Scientist: The target is a FUS5-like esterase from rosids, possibly just one domain of it.

Target sequence: MLGSQLRSRKPRILCLHGFRTSGEILKKMMGKWPDAVLEKFDFDFPDALFPAKGKSDIEGLYDPPYYEWYQVNKVECFNFEECIAYIEDYMIKHGPFDGLLGFSQVK

Starting minibinder: MSEETVERIIKRIEESGAPLIFLYLEPREDEDGKMYMHQRVEIVPDPNDPDPEVRLAAAVYKRYVERRKKEAQ

Colleague: All the structures and binding effects here come from computation, not measurement.

Scientist: Take L20F. Binder Leu20, in the first strand, lies against the target's Met91 and the stretch from Phe97 to Leu100. Does the variant gain or lose predicted affinity?

Colleague: Neither, so it isn't kept. Phenylalanine holds on to target Met91, Gly99 and Leu100 but gives up Phe97 and Asp98. The larger hydrophobic group seems to fit without adding anything.

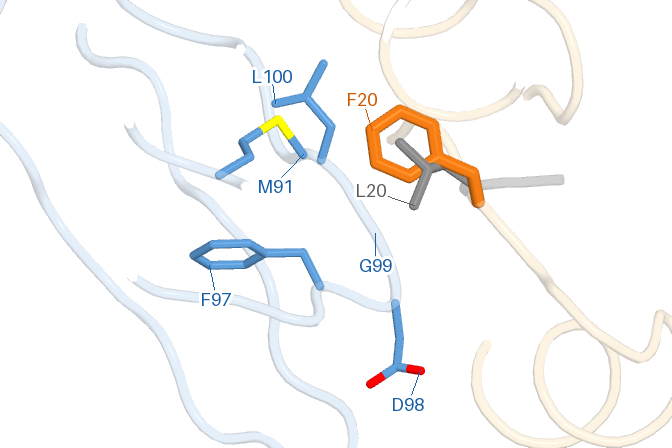
L20F beside target Met91 and Phe97 to Leu100, with the old side chain gray, the new one orange and target residues blue. Each close-up shows one of several predicted models, with close polar atoms joined by dashes; the description keeps to bonds found in a majority of the models.

Scientist: What would you expect from E3L/E26L? Binder Glu3, in the first helix, grazes target Ala36, and Glu26, in the first strand, rests on target Ser104.

Colleague: Expect roughly unchanged binding, so we keep the starting design. Leu3 settles against target Ala36 and Val37, and Leu26 still meets Ser104. The binder's second helix loses touch with target Cys77 and partly with Phe80, perhaps offsetting the new hydrophobic contact.

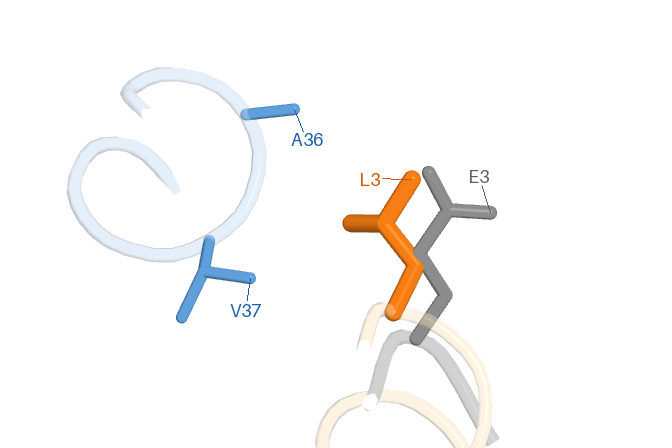
E3L near target Ala36 and Val37.

Scientist: E53D/A59P changes that second helix. Binder Glu53 skims target residues including Tyr70 and Phe103, while Ala59 touches target Ile84. Is modelled binding tightened or loosened?

Colleague: Seemingly neither, and both are dropped. Asp53 hydrogen-bonds to target Tyr70, and Pro59 stays on Ile84. Proline usually strains a helix, and some contacts vanish elsewhere, so gains and losses may cancel.

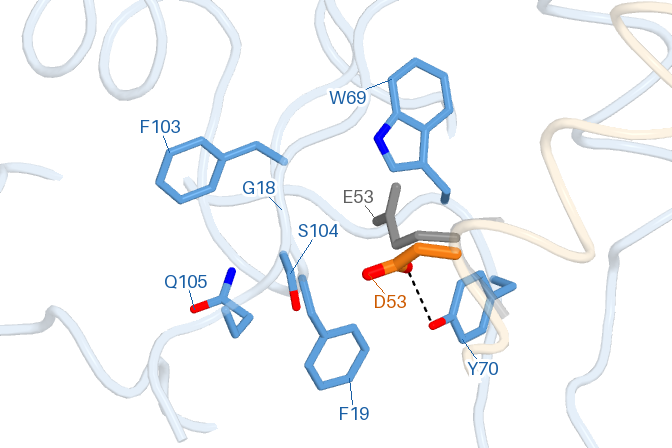
E53D among target residues including Phe19, Tyr70 and Phe103.

Scientist: In I10L/L56M, binder Ile10 starts against target Lys40 and Phe41, and Leu56 against target Trp69, Phe80, Cys83, Ile84 and Ile87. Is predicted affinity enhanced?

Colleague: No, it's comparable, and neither stays. Leu10 moves to target Pro11. Met56 remains in the hydrophobic patch, trading target Ile84 for Leu16 and Tyr70. These look like swaps between similarly useful greasy side chains.

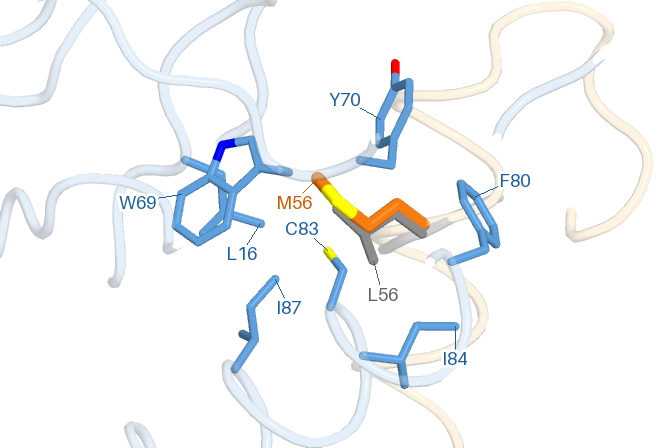
L56M with target Leu16, Trp69, Tyr70, Phe80, Cys83, Ile84 and Ile87.

Scientist: Binder Leu20 and Phe22 both touch target Leu100. How does L20Y/F22E affect the computed favourability of binding?

Colleague: It's essentially unaffected, so the starting design stands. Tyr20 retains only target Leu100, and Glu22 meets Gly102. Binder Ile21 loses its backbone hydrogen bond to target Asp98, while Leu23 picks up target Trp33. The strand seems able to adjust at little net cost.

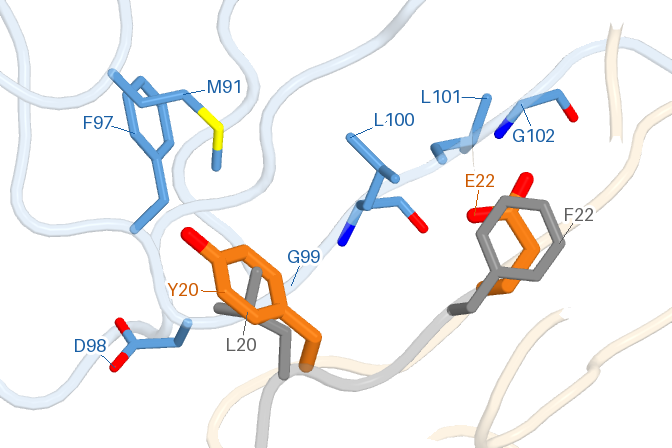
L20Y/F22E alongside target Met91 and Phe97 to Gly102.

Scientist: With Q39R/R68L, is predicted affinity gained or lost? Binder Gln39, in the second strand, brushes target Trp33, and Arg68, late in the second helix, brushes target Pro96 and Phe97.

Colleague: Neither, and we leave them behind. The new side chains find no lasting partner on the target. Both positions are marginal in this pose, which probably explains the indifference.

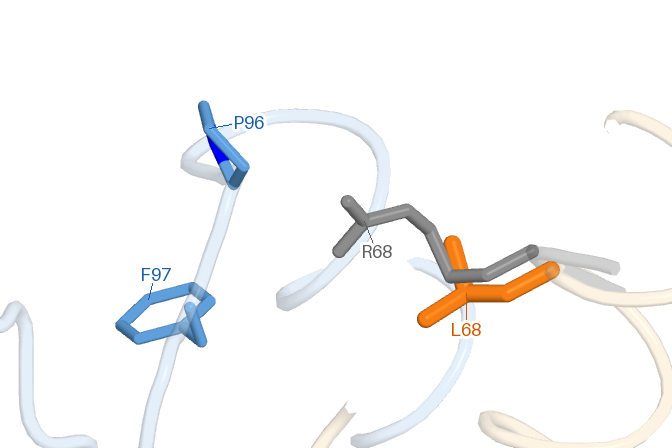
R68L near target Pro96 and Phe97.

Scientist: What would you expect from Y64W? Binder Tyr64, in the second helix, leans on target Met91 and Ile92 and hydrogen-bonds to the Phe97 backbone.

Colleague: Expect stronger binding, probably. This becomes the best design so far. Trp64 gives up that hydrogen bond but spreads over target Met91, Phe97, Asp98 and Gly99, and the pose shifts. The binder's first strand slides along the target's, with Pro19 now making a backbone hydrogen bond to target Leu100. The bulkier ring may push the binder into a better strand alignment.

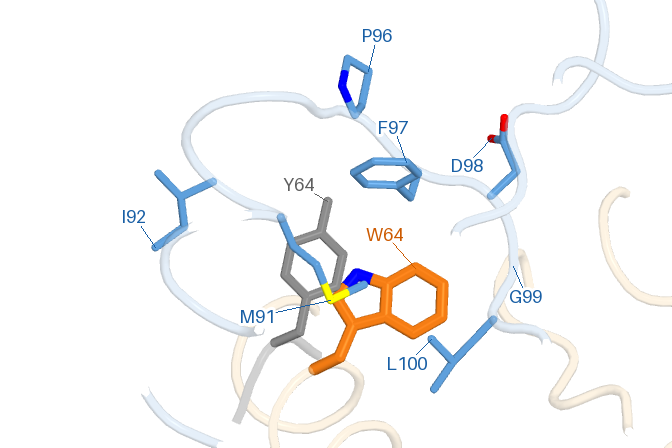
Y64W beside target Met91, Ile92 and Pro96 to Leu100.

Scientist: From there, take Y24F/W64Y. Binder Tyr24 now rests on target Ser104 and Val106, and Trp64 has the contacts you just described. Is modelled binding tightened or loosened?

Colleague: Loosened, by the look of it, so the Y64W design stays. Tyr64 recovers its original contacts, Phe24 only grazes target Gly102, and binder Pro19 loses its bond to target Leu100. The binder appears to slip back toward its old alignment, plausibly because tryptophan was holding the new one.

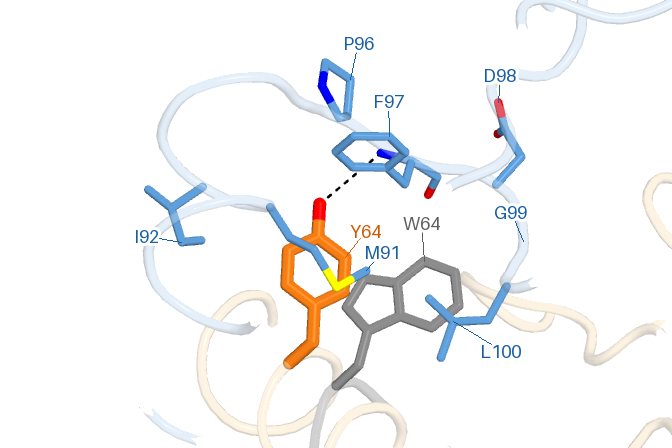
W64Y next to target Met91, Ile92 and Pro96 to Leu100.

Scientist: Consider L23F/Y24P. Binder Leu23 touches target Trp33 and Phe103 and makes backbone hydrogen bonds with Gly102 and Ser104. Tyr24 is on target Ser104 and Val106. Is predicted affinity enhanced over the best design so far?

Colleague: No, it's greatly diminished, and the pair is discarded. Phe23 hardly reaches target Gly102, Pro24 has no stable contact, and binder Pro19 and Ile21 lose their backbone bonds to target Leu100. Proline in mid-strand probably disrupts the pairing, though the bulkier Phe23 could contribute.

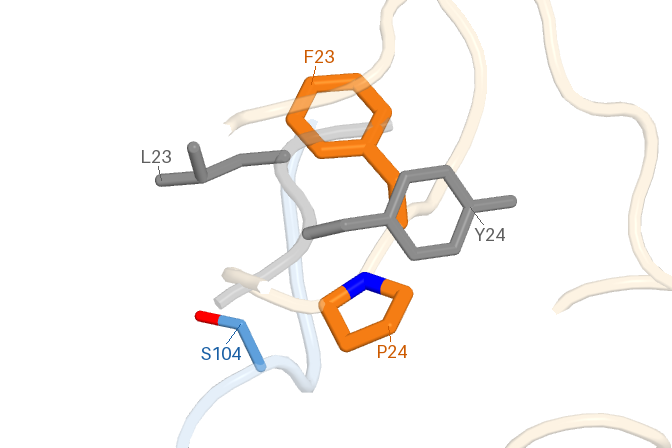
L23F/Y24P near target Ser104, with the old binder laid onto the new pose.

Scientist: How does P19V/Y24F/W64Y affect computed favourability? Binder Pro19 touches target Gly99 and bonds to the Leu100 backbone. Tyr24 still meets target Ser104 and Val106, and Trp64 meets Met91 and Phe97 to Gly99.

Colleague: It goes up, making this the best design so far. Val19 forms backbone hydrogen bonds with both target Asp98 and Leu100. Phe24 keeps Ser104 and Val106, and Tyr64 touches Met91 and Phe97, bonding to the latter's backbone. Y24F/W64Y alone did worse, so P19V makes the difference. Valine suits strands and has the backbone NH that proline lacks, which likely secures the shifted alignment without tryptophan.

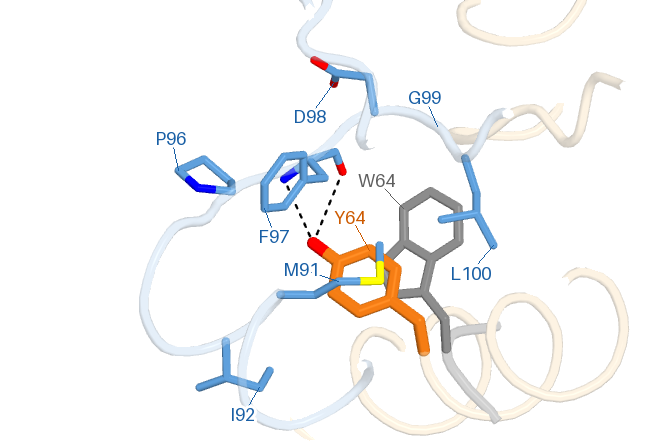
W64Y with target Met91, Ile92 and Pro96 to Leu100.

Scientist: Take L20V/E53Y/L56M. Binder Leu20 touches target Leu100, and Leu56 fills the patch around target Phe80. Glu53 meets target Gly18 and Ser104 and hydrogen-bonds to Tyr70 and the Phe19 backbone. Is predicted affinity gained or lost?

Colleague: A great deal is lost, so none is kept. Val20 scarcely reaches target Leu100, while Met56 keeps leucine's partners. Tyr53 lodges against target Gly102 to Ser104 and bonds to the Leu16 and Phe103 backbones, but binder Phe22 loses Phe103 and Ser104. The new ring may crowd the strand, although the shorter Val20 could also be responsible.

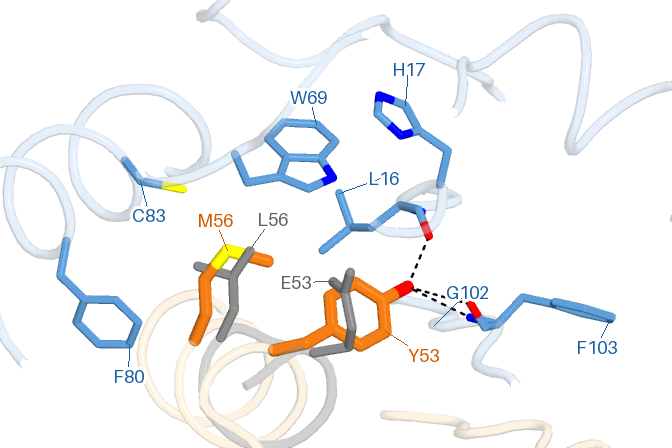
E53Y/L56M among target residues including Leu16, Trp69, Phe80 and Phe103.

Scientist: What would you expect from I13A/L20Y? Binder Ile13, in the first helix, sits against target Pro11 and Asp98, and Leu20 against target Leu100.

Colleague: Expect much weaker binding, likely, so both go. Ala13 loses target Pro11 and only brushes Asp98, whereas Tyr20 still meets Leu100. I suspect the lost bulk at 13, though tyrosine's earlier tolerance came in another pose and with another mutation.

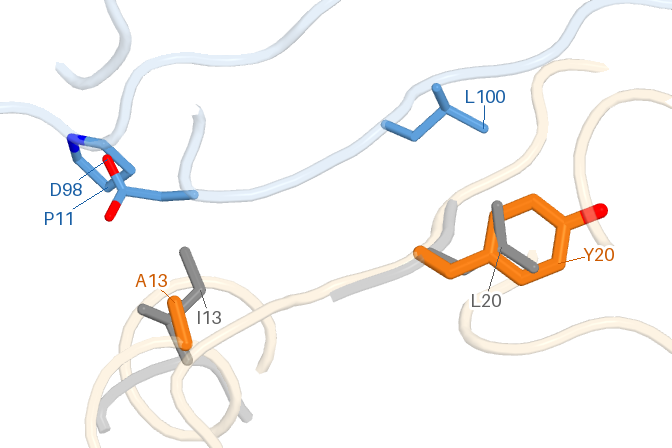
I13A/L20Y with target Pro11, Asp98 and Leu100.

Scientist: Binder Val6, in the same helix, nestles against target Val37, Lys40 and Phe41. Does V6A tighten or loosen modelled binding?

Colleague: Seemingly neither, and valine stays. Ala6 reaches the same residues, and binder Glu3 and Ile10 pick up target Ala36 and Lys40, respectively. A small nonpolar side chain appears sufficient.

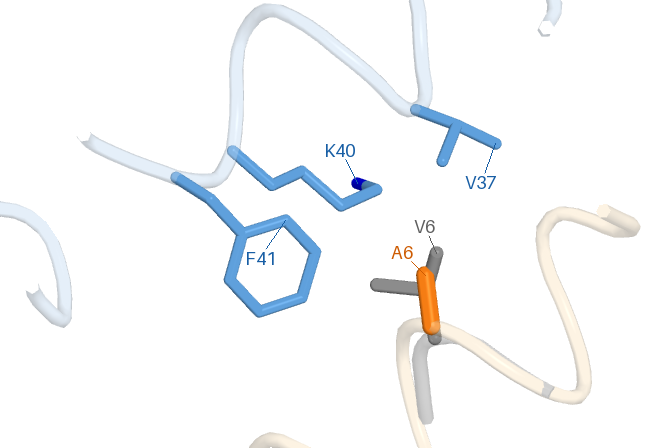
V6A against target Val37, Lys40 and Phe41.

Scientist: V6E/F24D/R63Q changes that valine too. Binder Phe24 lies on target Ser104 and Val106, and Arg63, in the second helix, touches target Ile84 and forms salt bridges with Glu81 and Glu88. Is predicted affinity enhanced?

Colleague: No, it's sharply diminished, and the variant is dropped. The pose is too uncertain to describe new contacts. Putting charges at two nonpolar positions and removing the positive partner of the target's glutamates could each hurt, but we can't separate them.

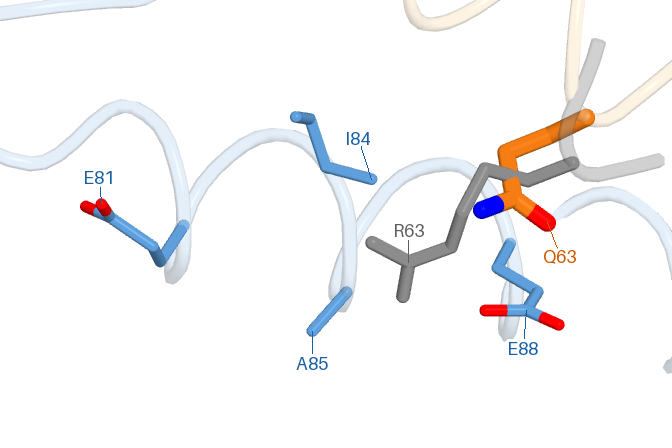
R63Q near target Glu81, Ile84, Ala85 and Glu88.

Scientist: In the best design so far, binder Leu20 touches only target Leu100. How does L20F affect computed favourability in this setting?

Colleague: It's practically unaffected, so leucine remains. Phe20 meets the same target residue, and binder Leu25 gains target Met29. As before, the extra bulk seems to offer no advantage.

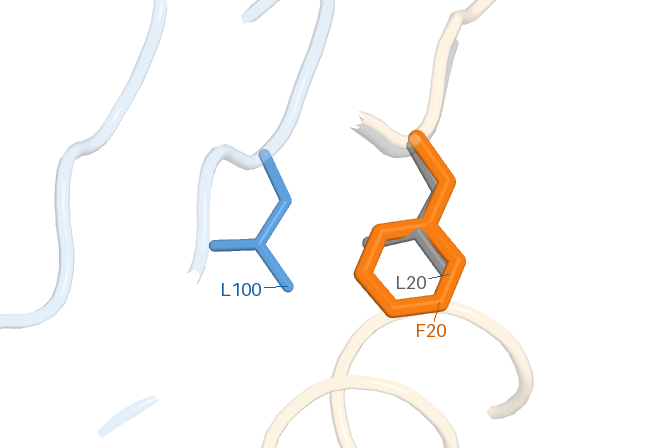
L20F next to target Leu100.

Scientist: With F22M/E53S, is predicted affinity gained or lost? Binder Phe22 lies along target Gly102 to Ser104. Glu53 touches target Gly18 and Ser104 and bonds to Tyr70 and the Phe19 backbone.

Colleague: It's gained, and both are carried forward. Met22 keeps target Gly102 and Phe103. Ser53 gives up glutamate's hydrogen bonds, bonding instead to the target Phe103 backbone and touching Ser104. Slimmer side chains may fit better around this strand, but neither mutation can be credited alone.

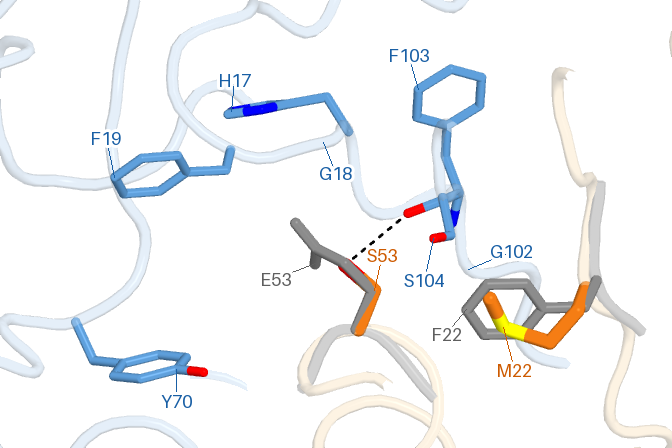
F22M/E53S among target residues including Phe19, Tyr70 and Gly102 to Ser104.

Scientist: Which design comes out best overall?

Colleague: That last one, which differs from the start by P19V/F22M/Y24F/E53S. It's predicted to bind far better, with a confidently modelled interface.

Final sequence: MSEETVERIIKRIEESGAVLIMLFLEPREDEDGKMYMHQRVEIVPDPNDPDPSVRLAAAVYKRYVERRKKEAQ

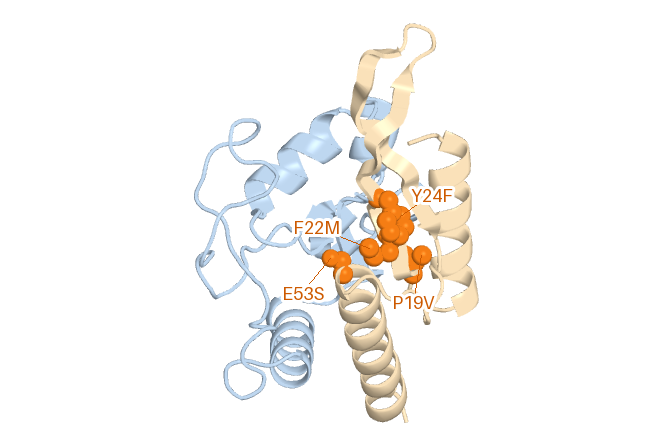
The final complex, with the target pale blue, the binder pale orange and side chains that differ from the start as orange spheres.

Scientist: So what does this target want from a binder?

Colleague: The predictions favor continuous strand pairing, with binder Val19, Ile21, Leu23 and Leu25 making backbone hydrogen bonds along target Asp98 to Val106. That strand appears to want nonpolar side chains and no proline at 19 or 24. Position 20 accepts leucine or phenylalanine, and methionine at 22 works together with a small polar residue at 53.

On the binder's second helix, they favor hydrophobic residues at 56 and 60 against the target's Phe80, Ile84 and Ile87 patch, arginines at 63 and 67 facing its glutamates, and an aromatic at 64 by target Met91 and Phe97. The first helix offers nonpolar residues to target Val37, Phe41 and Pro11, with valine or alanine at 6 and probably something larger at 13.

They argue against a bulky ring at 53, shrinking 13 or 20, acids at 6 or 24, and losing Arg63, though each of those warnings comes from a variant with several mutations.